Computed binding of a designed minibinder to a DUF4440 domain-containing protein

The target is a DUF4440 domain-containing protein from a Rhodospirillaceae bacterium.

Target sequence: MTRRDELVTEVVDLLARYQQAIETGTRDEIQTMVHLPVGYITEDDVQMRERYPFDPVKLREVTGFHHGKSEYDVIAVDETKAHIQITATRMRADDSPIEYVSAFYILQKRDGTWKIAAFSGIRTEA

Starting binder sequence, the first baseline: MDVDEIAEKIEEVIGKNKKGEKSFNELKDEILEVLKKYKDKVDKETIKRALYKVAAKGKNYIDEDLFLLLIDIVIEELD

Backbone model:
Amino acid sequence: MTRRDELVTEVVDLLARYQQAIETGTRDEIQTMVHLPVGYITEDDVQMRERYPFDPVKLREVTGFHHGKSEYDVIAVDETKAHIQITATRMRADDSPIEYVSAFYILQKRDGTWKIAAFSGIRTEA
Amino acid sequence: MDVDEIAEKIEEVIGKNKKGEKSFNELKDEILEVLKKYKDKVDKETIKRALYKVAAKGKNYIDEDLFLLLIDIVIEELD
């Protein structure tokens, strides 16, 4: 197993736990998987947030969000950073789609721990 | 005013823009303008639920992660 393969495994494991927390967990659980302040690149600026902004409990309560399908592409990784292209579809229990996600995540390893440092969402077409 | 009525007001502003596309700040400012009319009449929990309902509509307003950020900022600014 190469060093790159080991790093990819670590990163994919973090992302899998992140996706699980979105489906069944809380904002506080997700917040343990991001570096604070966490960065969001918008069309207009870079927003640095002292708290993870997504409330997955509210999403599930309001919309019936049940599960998602995610695909990760590890574009690049080294000992301290990873660049991840992610696409995902959020679904209701009957597999009807709610929303489509397309984003670039930047992960950073600090003090031996991988966390998401920044999100760069891309406007998707229907 | 309930969650559905507030969500409809938000969607009317966002979905009826002639160009159909707005930047993050344009969407944020327009949503804030609508919600400021109701902030003293409707509790923040109802507004938050309405925003999440709009996010689930799948109308390609912006990426969902960015829209969820937008919700957090809007709720902060309505304080």
């Amino acid at each position: 197993m190469t060093r790159r393969d080991e790093l990819v495994t670590e990163v994919v494991d973090l992302l899998a736990r992140y996706q699980q927390a979105i489906e069944t967990g809380t904002r506080d659980e997700i917040q343990t998987m991001v570096h604070l302040p966490v960065g969001y690149i918008t069309e207009d600026d870079v927003q640095m947030r002292e708290r993870y902004p997504f409330d997955p409990v509210k999403l599930r309560e309001v919309t019936g969000f049940h599960h998602g399908k995610s695909e990760y592409d590890v574009i690049a990784v080294d000992e301290t950073k990873a660049h991840i292209q992610i696409t995902a579809t959020r679904m209701r229990a009957d597999d009807s789609p709610i929303e489509y996600v397309s984003a670039f995540y930047i992960l950073q390893k600090r003090d031996g721990t991988w966390k998401i440092a920044a999100f760069s969402g891309i406007r998707t077409e229907a | 005013m309930d969650v559905d009525e507030i969500a409809e007001k938000i969607e009317e502003v966002i979905g009826k823009n002639k160009k159909g596309e707005k930047s993050f700040n344009e969407l944020k400012d327009e949503i804030l303008e609508v919600l400021k009319k109701y902030k003293d009449k409707v509790d923040k929990e109802t507004i938050k639920r309405a925003l999440y309902k709009v996010a689930a509509k799948g109308k390609n307003y912006i990426d969902e992660d960015l829209f969820l950020l937008l919700i957090d900022i809007v709720i902060e600014e309505l304080d």

Every structure and every change in binding described here comes from computation; none was measured at the bench.

Step 1 edits helix 3 of the binder. As for A56G, the binder ends up binding better, according to the prediction, and G56 joins the baseline. A56 packs its small methyl group against the target's T63. G56 has no side chain and makes only slight contact with the target's T63, R92 and I98. Elsewhere, the binder's E64 loses its packing and salt bridge with the target's R90. On contacts alone this looks like a loss, so the predicted gain is not explained by them.

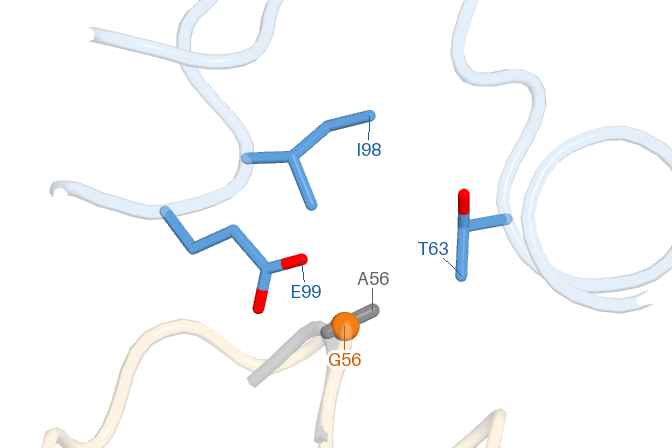
Close-up of A56G, with the old side chain in gray, the new one in orange and the target's T63, I98 and E99 in blue. These views use one predicted model apiece and draw its polar contacts as dashes; the text goes by what most predictions agree on, which may be fewer bonds.

Step 2 turns to helix 4. Predicted binding affinity following L68S turns out much lower, and the baseline keeps L68. In the baseline, L68 packs against the target's F54. With serine there, the model no longer settles on a trustworthy pose, so there are no new contacts to read. A likely reason is that serine is too small and polar to replace leucine's greasy contact with an aromatic ring.

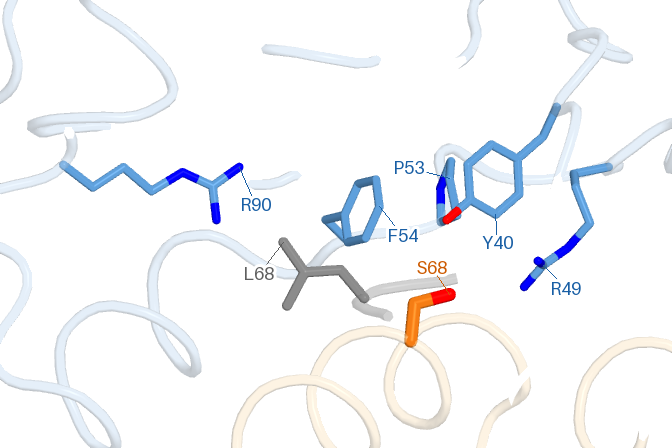
Close-up of L68S with the target's Y40, R49, P53, F54 and R90.

Step 3 returns to position 56, now a glycine. G56T binding outlook: likely strongly negative, so G56 stays. The glycine lies close to the target's T63, R92 and I98 while touching them only lightly. Threonine brings a bulkier side chain, and the predicted complex loses its definition. Glycine did better than alanine here, and threonine does far worse than glycine, which suggests that bulk is unwelcome at this spot.

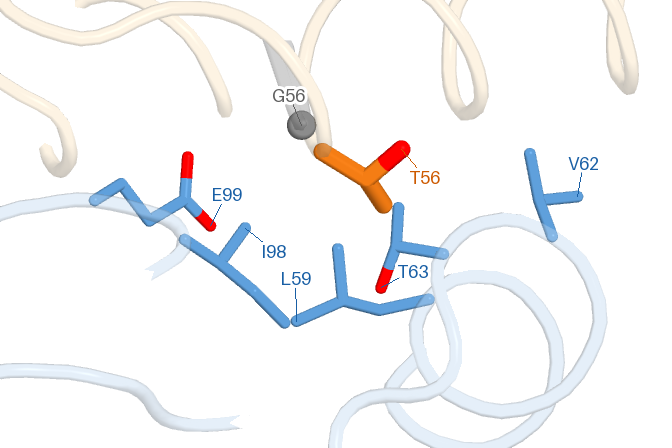
Close-up of G56T, with the variant laid onto the earlier design's pose, beside the target's L59, V62, T63, I98 and E99.

Step 4 combines three edits. As for G20K + K48D + L68S, the binder ends up binding much worse in the prediction, and none is carried forward. In the baseline, G20, in a loop, barely reaches the target's R123. K48, on helix 3, forms a salt bridge with the target's D55 and packs on D55 and K58, though it also sits near the like-charged R27. L68 packs on the target's F54. No reliable pose remains afterwards. K48D would put a negative charge near D55, a plausible source of harm, but L68S alone was already as damaging, so the blame cannot be divided.

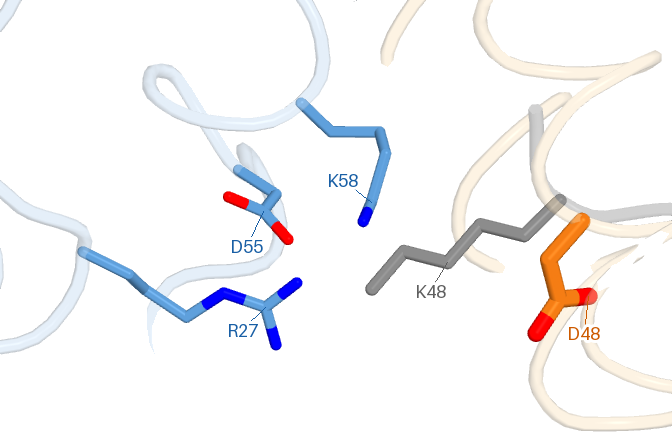
Close-up of K48D, with the variant laid onto the earlier design's pose, beside the target's R27, D55 and K58.

Step 5 changes two loop residues. Predicted binding affinity following S23G + D63S turns out essentially unchanged, and the baseline stays as it was. S23 hydrogen-bonds to the target's D44; G23 cannot do so through a side chain and only grazes E43 and D44. At position 63, aspartate and serine both pack on the target's G121 and I122. Nearby, the binder's N25 gains a hydrogen bond to the target's D45, while the F24 backbone loses one to E43. Perhaps these small gains and losses offset each other.

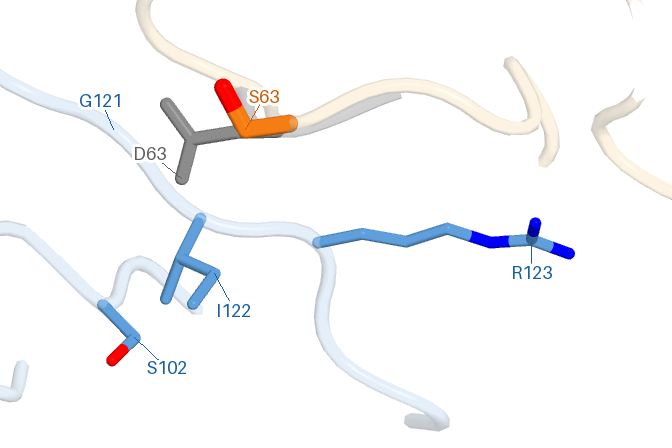
Close-up of D63S with the target's S102, G121, I122 and R123.

Step 6 reverses a charge in the loop after helix 1. K19E binding outlook: likely strongly negative, and K19 is kept. The lysine packs on the target's R123. Glutamate gives no dependable pose. This is a puzzle, because a negative charge near an arginine would ordinarily be expected to help; the known contact does not explain the predicted drop.

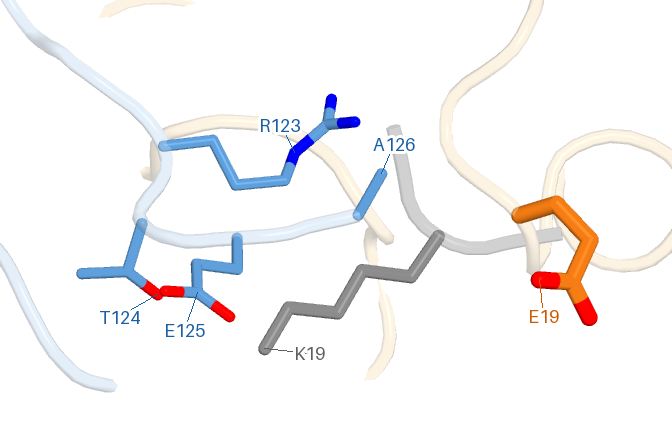
Close-up of K19E, with the variant laid onto the earlier design's pose, beside the target's R123, T124, E125 and A126.

Step 7 alters two hydrophobic residues on helix 4. As for L66F + I73A, the binder ends up with much worse predicted binding, and both original residues stay. L66 packs on the target's T42 and I73 on its Q47. The first edit adds bulk and the second removes it, and together they leave no convincing placement of the binder. Either change in size could disturb the packing, and nothing here separates them.

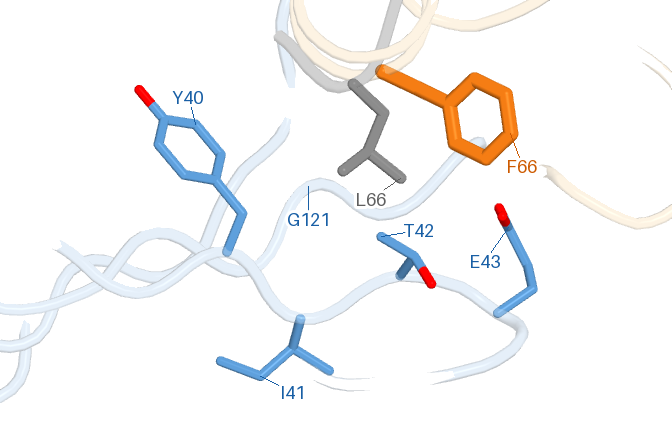
Close-up of L66F, with the variant laid onto the earlier design's pose, beside the target's Y40, I41, T42, E43 and G121.

Step 8 spans helices 2 and 4. Predicted binding affinity following F24S + D65N + D72I turns out much lower, and the baseline is again retained. F24 packs on the target's T42, and its backbone hydrogen-bonds to E43 and D44. D65 forms a salt bridge with the target's R90. D72 forms salt bridges with the target's R27, R49 and R51 and packs on P53. The edits remove an aromatic ring and two negative charges facing arginines, and the pose can no longer be trusted. Lost charge pairing is a reasonable suspect, but the three edits were made together.

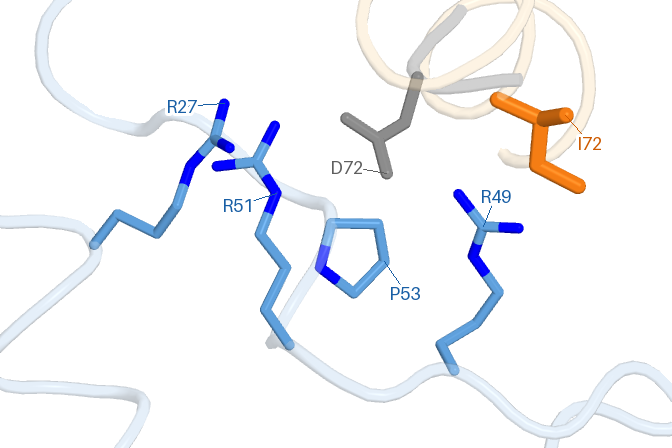
Close-up of D72I, with the variant laid onto the earlier design's pose, beside the target's R27, R49, R51 and P53.

Step 9 is a single charge reversal near the end of helix 4. E76R binding outlook: likely strongly negative, so E76 remains. The glutamate makes a salt bridge with the target's R49. Arginine would set positive against positive, and the model finds no firm pose for it. Repulsion in place of attraction is the simplest inference.

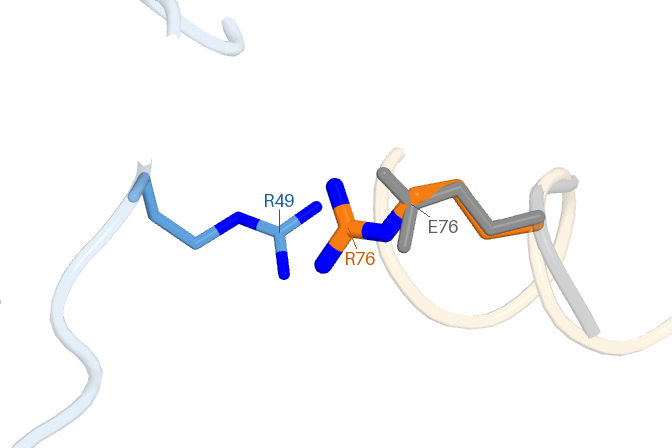
Close-up of E76R, with the variant laid onto the earlier design's pose, beside the target's R49.

Step 10 edits helix 1, helix 3 and a loop. As for E11H + R49D + N60K, the binder ends up binding better, as modelled, and all three edits enter the baseline. Position 11 has no steady contact with the target before or after. The binder's own R49 pairs with the target's E61 but lies close to its like-charged K58; D49 instead forms a salt bridge with K58, and both residues pack on V62. N60 barely meets the target's R123 and T124, whereas K60 forms a salt bridge with E99. Better charge matching at 49 and 60 may account for the predicted gain, though the edits were not tested apart.

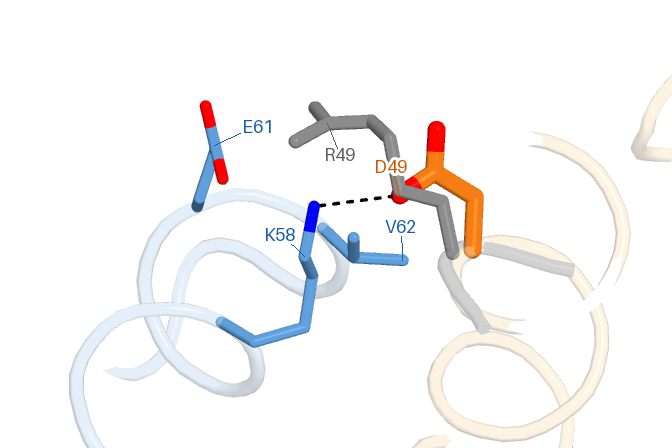
Close-up of R49D with the target's K58, E61 and V62.

Step 11 places two serines side by side where helix 4 begins. Predicted binding affinity following D63S + E64S turns out about the same, and the baseline does not change. S63 still packs on the target's G121 and also meets I122. E64 has a salt bridge with the target's R90 but sits near the like-charged E99; S64 hydrogen-bonds to both. Losing an attraction and a repulsion together may leave little net effect. The binder also loses the K22 backbone hydrogen bond to R123 and D49's packing on V62.

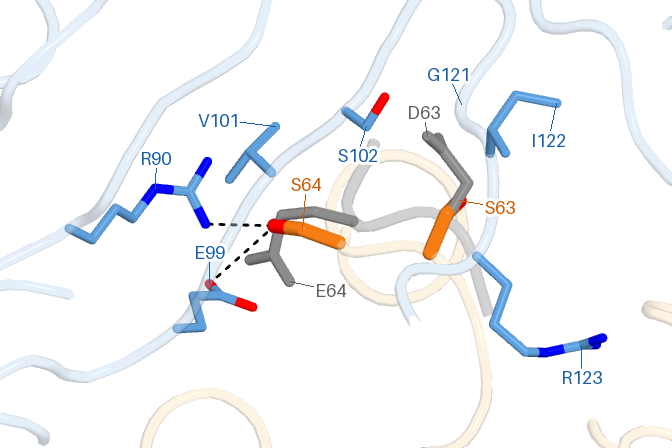
Close-up of D63S and E64S with the target's R90, E99, V101, S102, G121, I122 and R123.

Step 12 takes one of those edits alone. E64S binding outlook: likely neutral, and E64 stays in the baseline. The serine hydrogen-bonds to the target's E99 and keeps the packing on V101, but gives up the salt bridge with R90. As before, the lost attraction to R90 may be balanced by relief from the negative charge of E99.

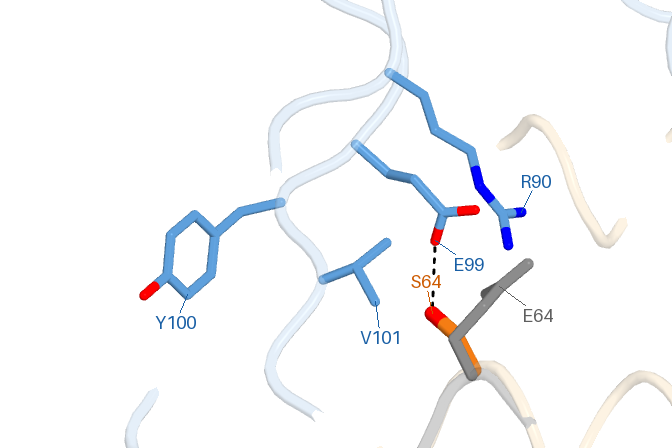
Close-up of E64S with the target's R90, E99, Y100 and V101.

Step 13 pairs a loop edit seen before with a new one. As for S23G + D43S, the binder ends up binding better by prediction, and both edits are carried forward. G23 gives up the serine's hydrogen bond to the target's D44, keeping slight contact with E43 and D44. Position 43 has no steady target contact with either residue. Elsewhere, the backbones of N17 and K18 gain hydrogen bonds to the target's R123, while that of K22 loses its own. These shifts do not clearly explain the predicted gain, and neither edit can claim it.

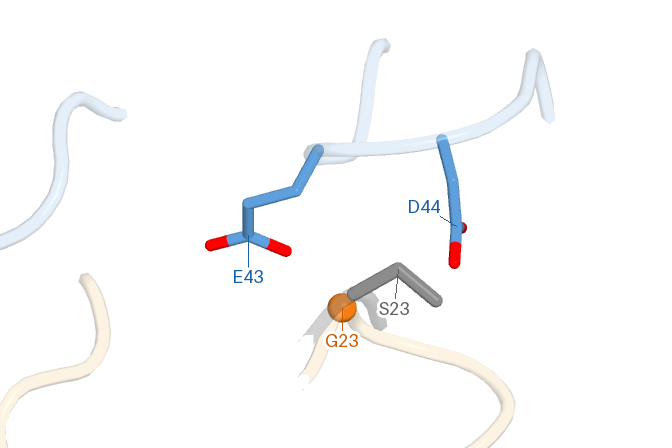
Close-up of S23G with the target's E43 and D44.

Step 14 makes three edits. Predicted binding affinity following A55L + D63S + L68S turns out lower, and the baseline stands. On helix 3, the backbone of A55 hydrogen-bonds to the target's R90; L55 packs on L59 instead. S63 only brushes E99, where D63 packed on G121. S68 still touches F54. The whole pose shifts, and the backbone hydrogen bonds from N17 and K18 to R123 disappear, as does N25's hydrogen bond to D44. The smaller, more polar side chain at 68 may contribute, but the combination hides each edit's share.

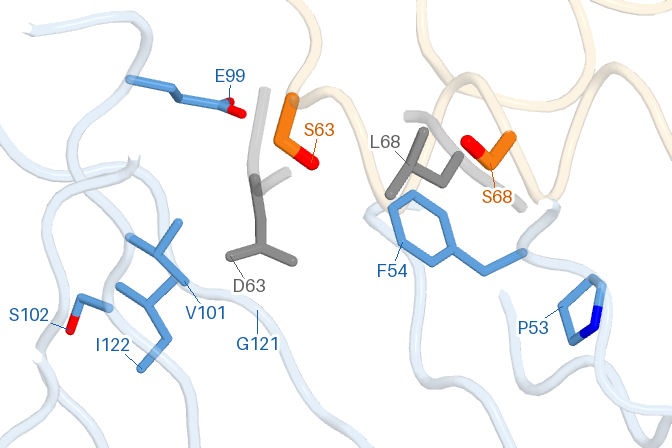
Close-up of D63S and L68S with the target's P53, F54, E99, V101, S102, G121 and I122.

Step 15 edits three positions that do not touch the target. V13I + I47L + K59V binding outlook: likely neutral, and none is adopted. None of the three has a steady target contact before or after, which fits the small effect. Even so, the N17 and K18 backbone hydrogen bonds to R123 vanish, as does K60's salt bridge with E99, while D65 gains packing on F119.

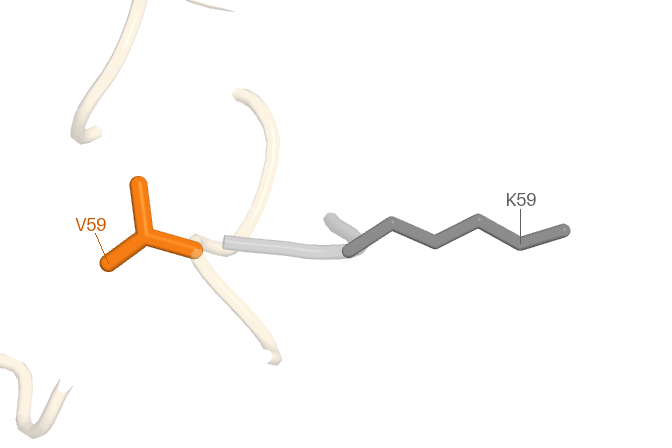
Close-up of K59V, with the old binder laid onto the new pose and no target residue close enough to be drawn.

Step 16 repeats a single edit on the improved baseline. As for L68S, the binder ends up binding much worse, the model predicts, and L68 is kept. The leucine still packs on the target's F54, and the serine version again lacks a believable pose. Losing hydrophobic contact with the aromatic ring remains the likeliest reason.

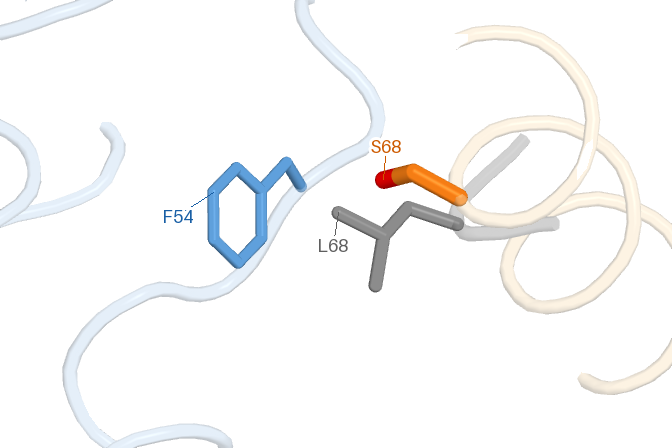
Close-up of L68S, with the variant laid onto the earlier design's pose, beside the target's F54.

Step 17 edits two loop positions. Predicted binding affinity following D2Y + K59V turns out lower, and the baseline is unchanged. Residue 2 has no steady target contact as aspartate or tyrosine, and V59 only skims E99. Yet the binder's Y52 loses its packing on the target's F54 and D55, and K60 loses its salt bridge with E99. Those losses fit the lower predicted affinity, but how such edits cause them is unclear.

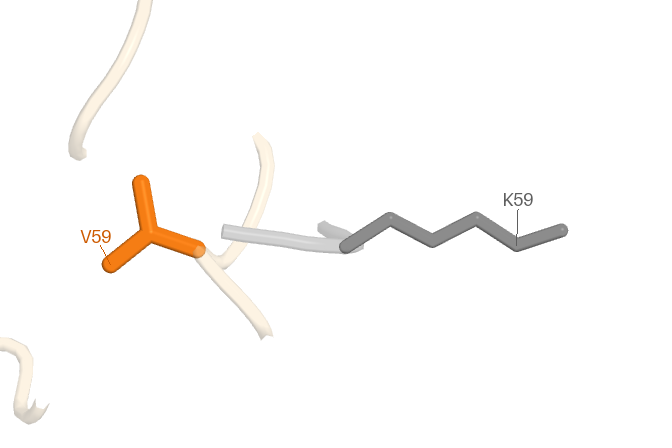
Close-up of K59V, with the old binder laid onto the new pose and no target residue close enough to be drawn.

The best design overall is the baseline set at step 13. It carries A56G, E11H, R49D, N60K, S23G and D43S, and its predicted binding is much better than that of the starting binder.

Final binder sequence: MDVDEIAEKIHEVIGKNKKGEKGFNELKDEILEVLKKYKDKVSKETIKDALYKVAGKGKKYIDEDLFLLLIDIVIEELD

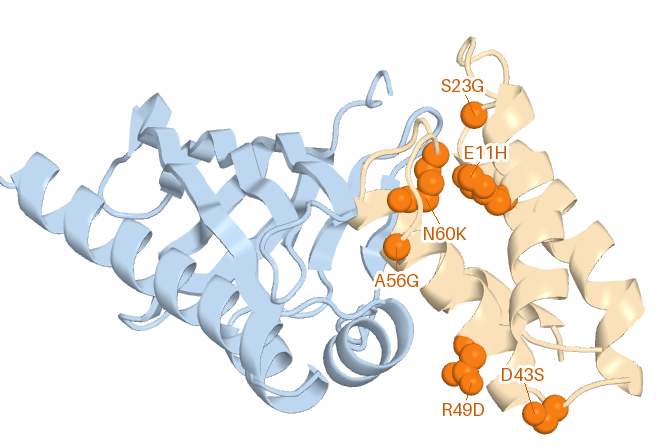
The whole final complex, with the target in pale blue, the binder in pale orange and the side chains that differ from the start as orange spheres.

What the predictions favor for this target is a binder that joins a hydrophobic contact to well-matched charges. Position 68 should carry a sizeable hydrophobic side chain against the target's F54: leucine serves, and serine alone is predicted to be much worse on two different baselines. Position 56 should stay very small, with glycine preferred over alanine and threonine avoided. Position 76 should be negative, facing the target's R49, and arginine should be kept out. D72 also faces target arginines and is worth keeping, though it was only tested alongside other edits. On helix 3, K48 suits the target's D55 and D49 suits K58, while K60 can reach E99; the support for these is shared among combined edits, and K60's salt bridge was lost once without a clear predicted penalty. K19 is best left alone, for reasons that remain unclear. Position 64 accepts glutamate or serine about equally, and position 63 seems similarly tolerant, though it was never tested alone. F24 and L66 are sensible to retain on the same cautious terms. Above all, the predictions advise against placing like charges together, adding bulk at 56, or trading the leucine at 68 for something small and polar.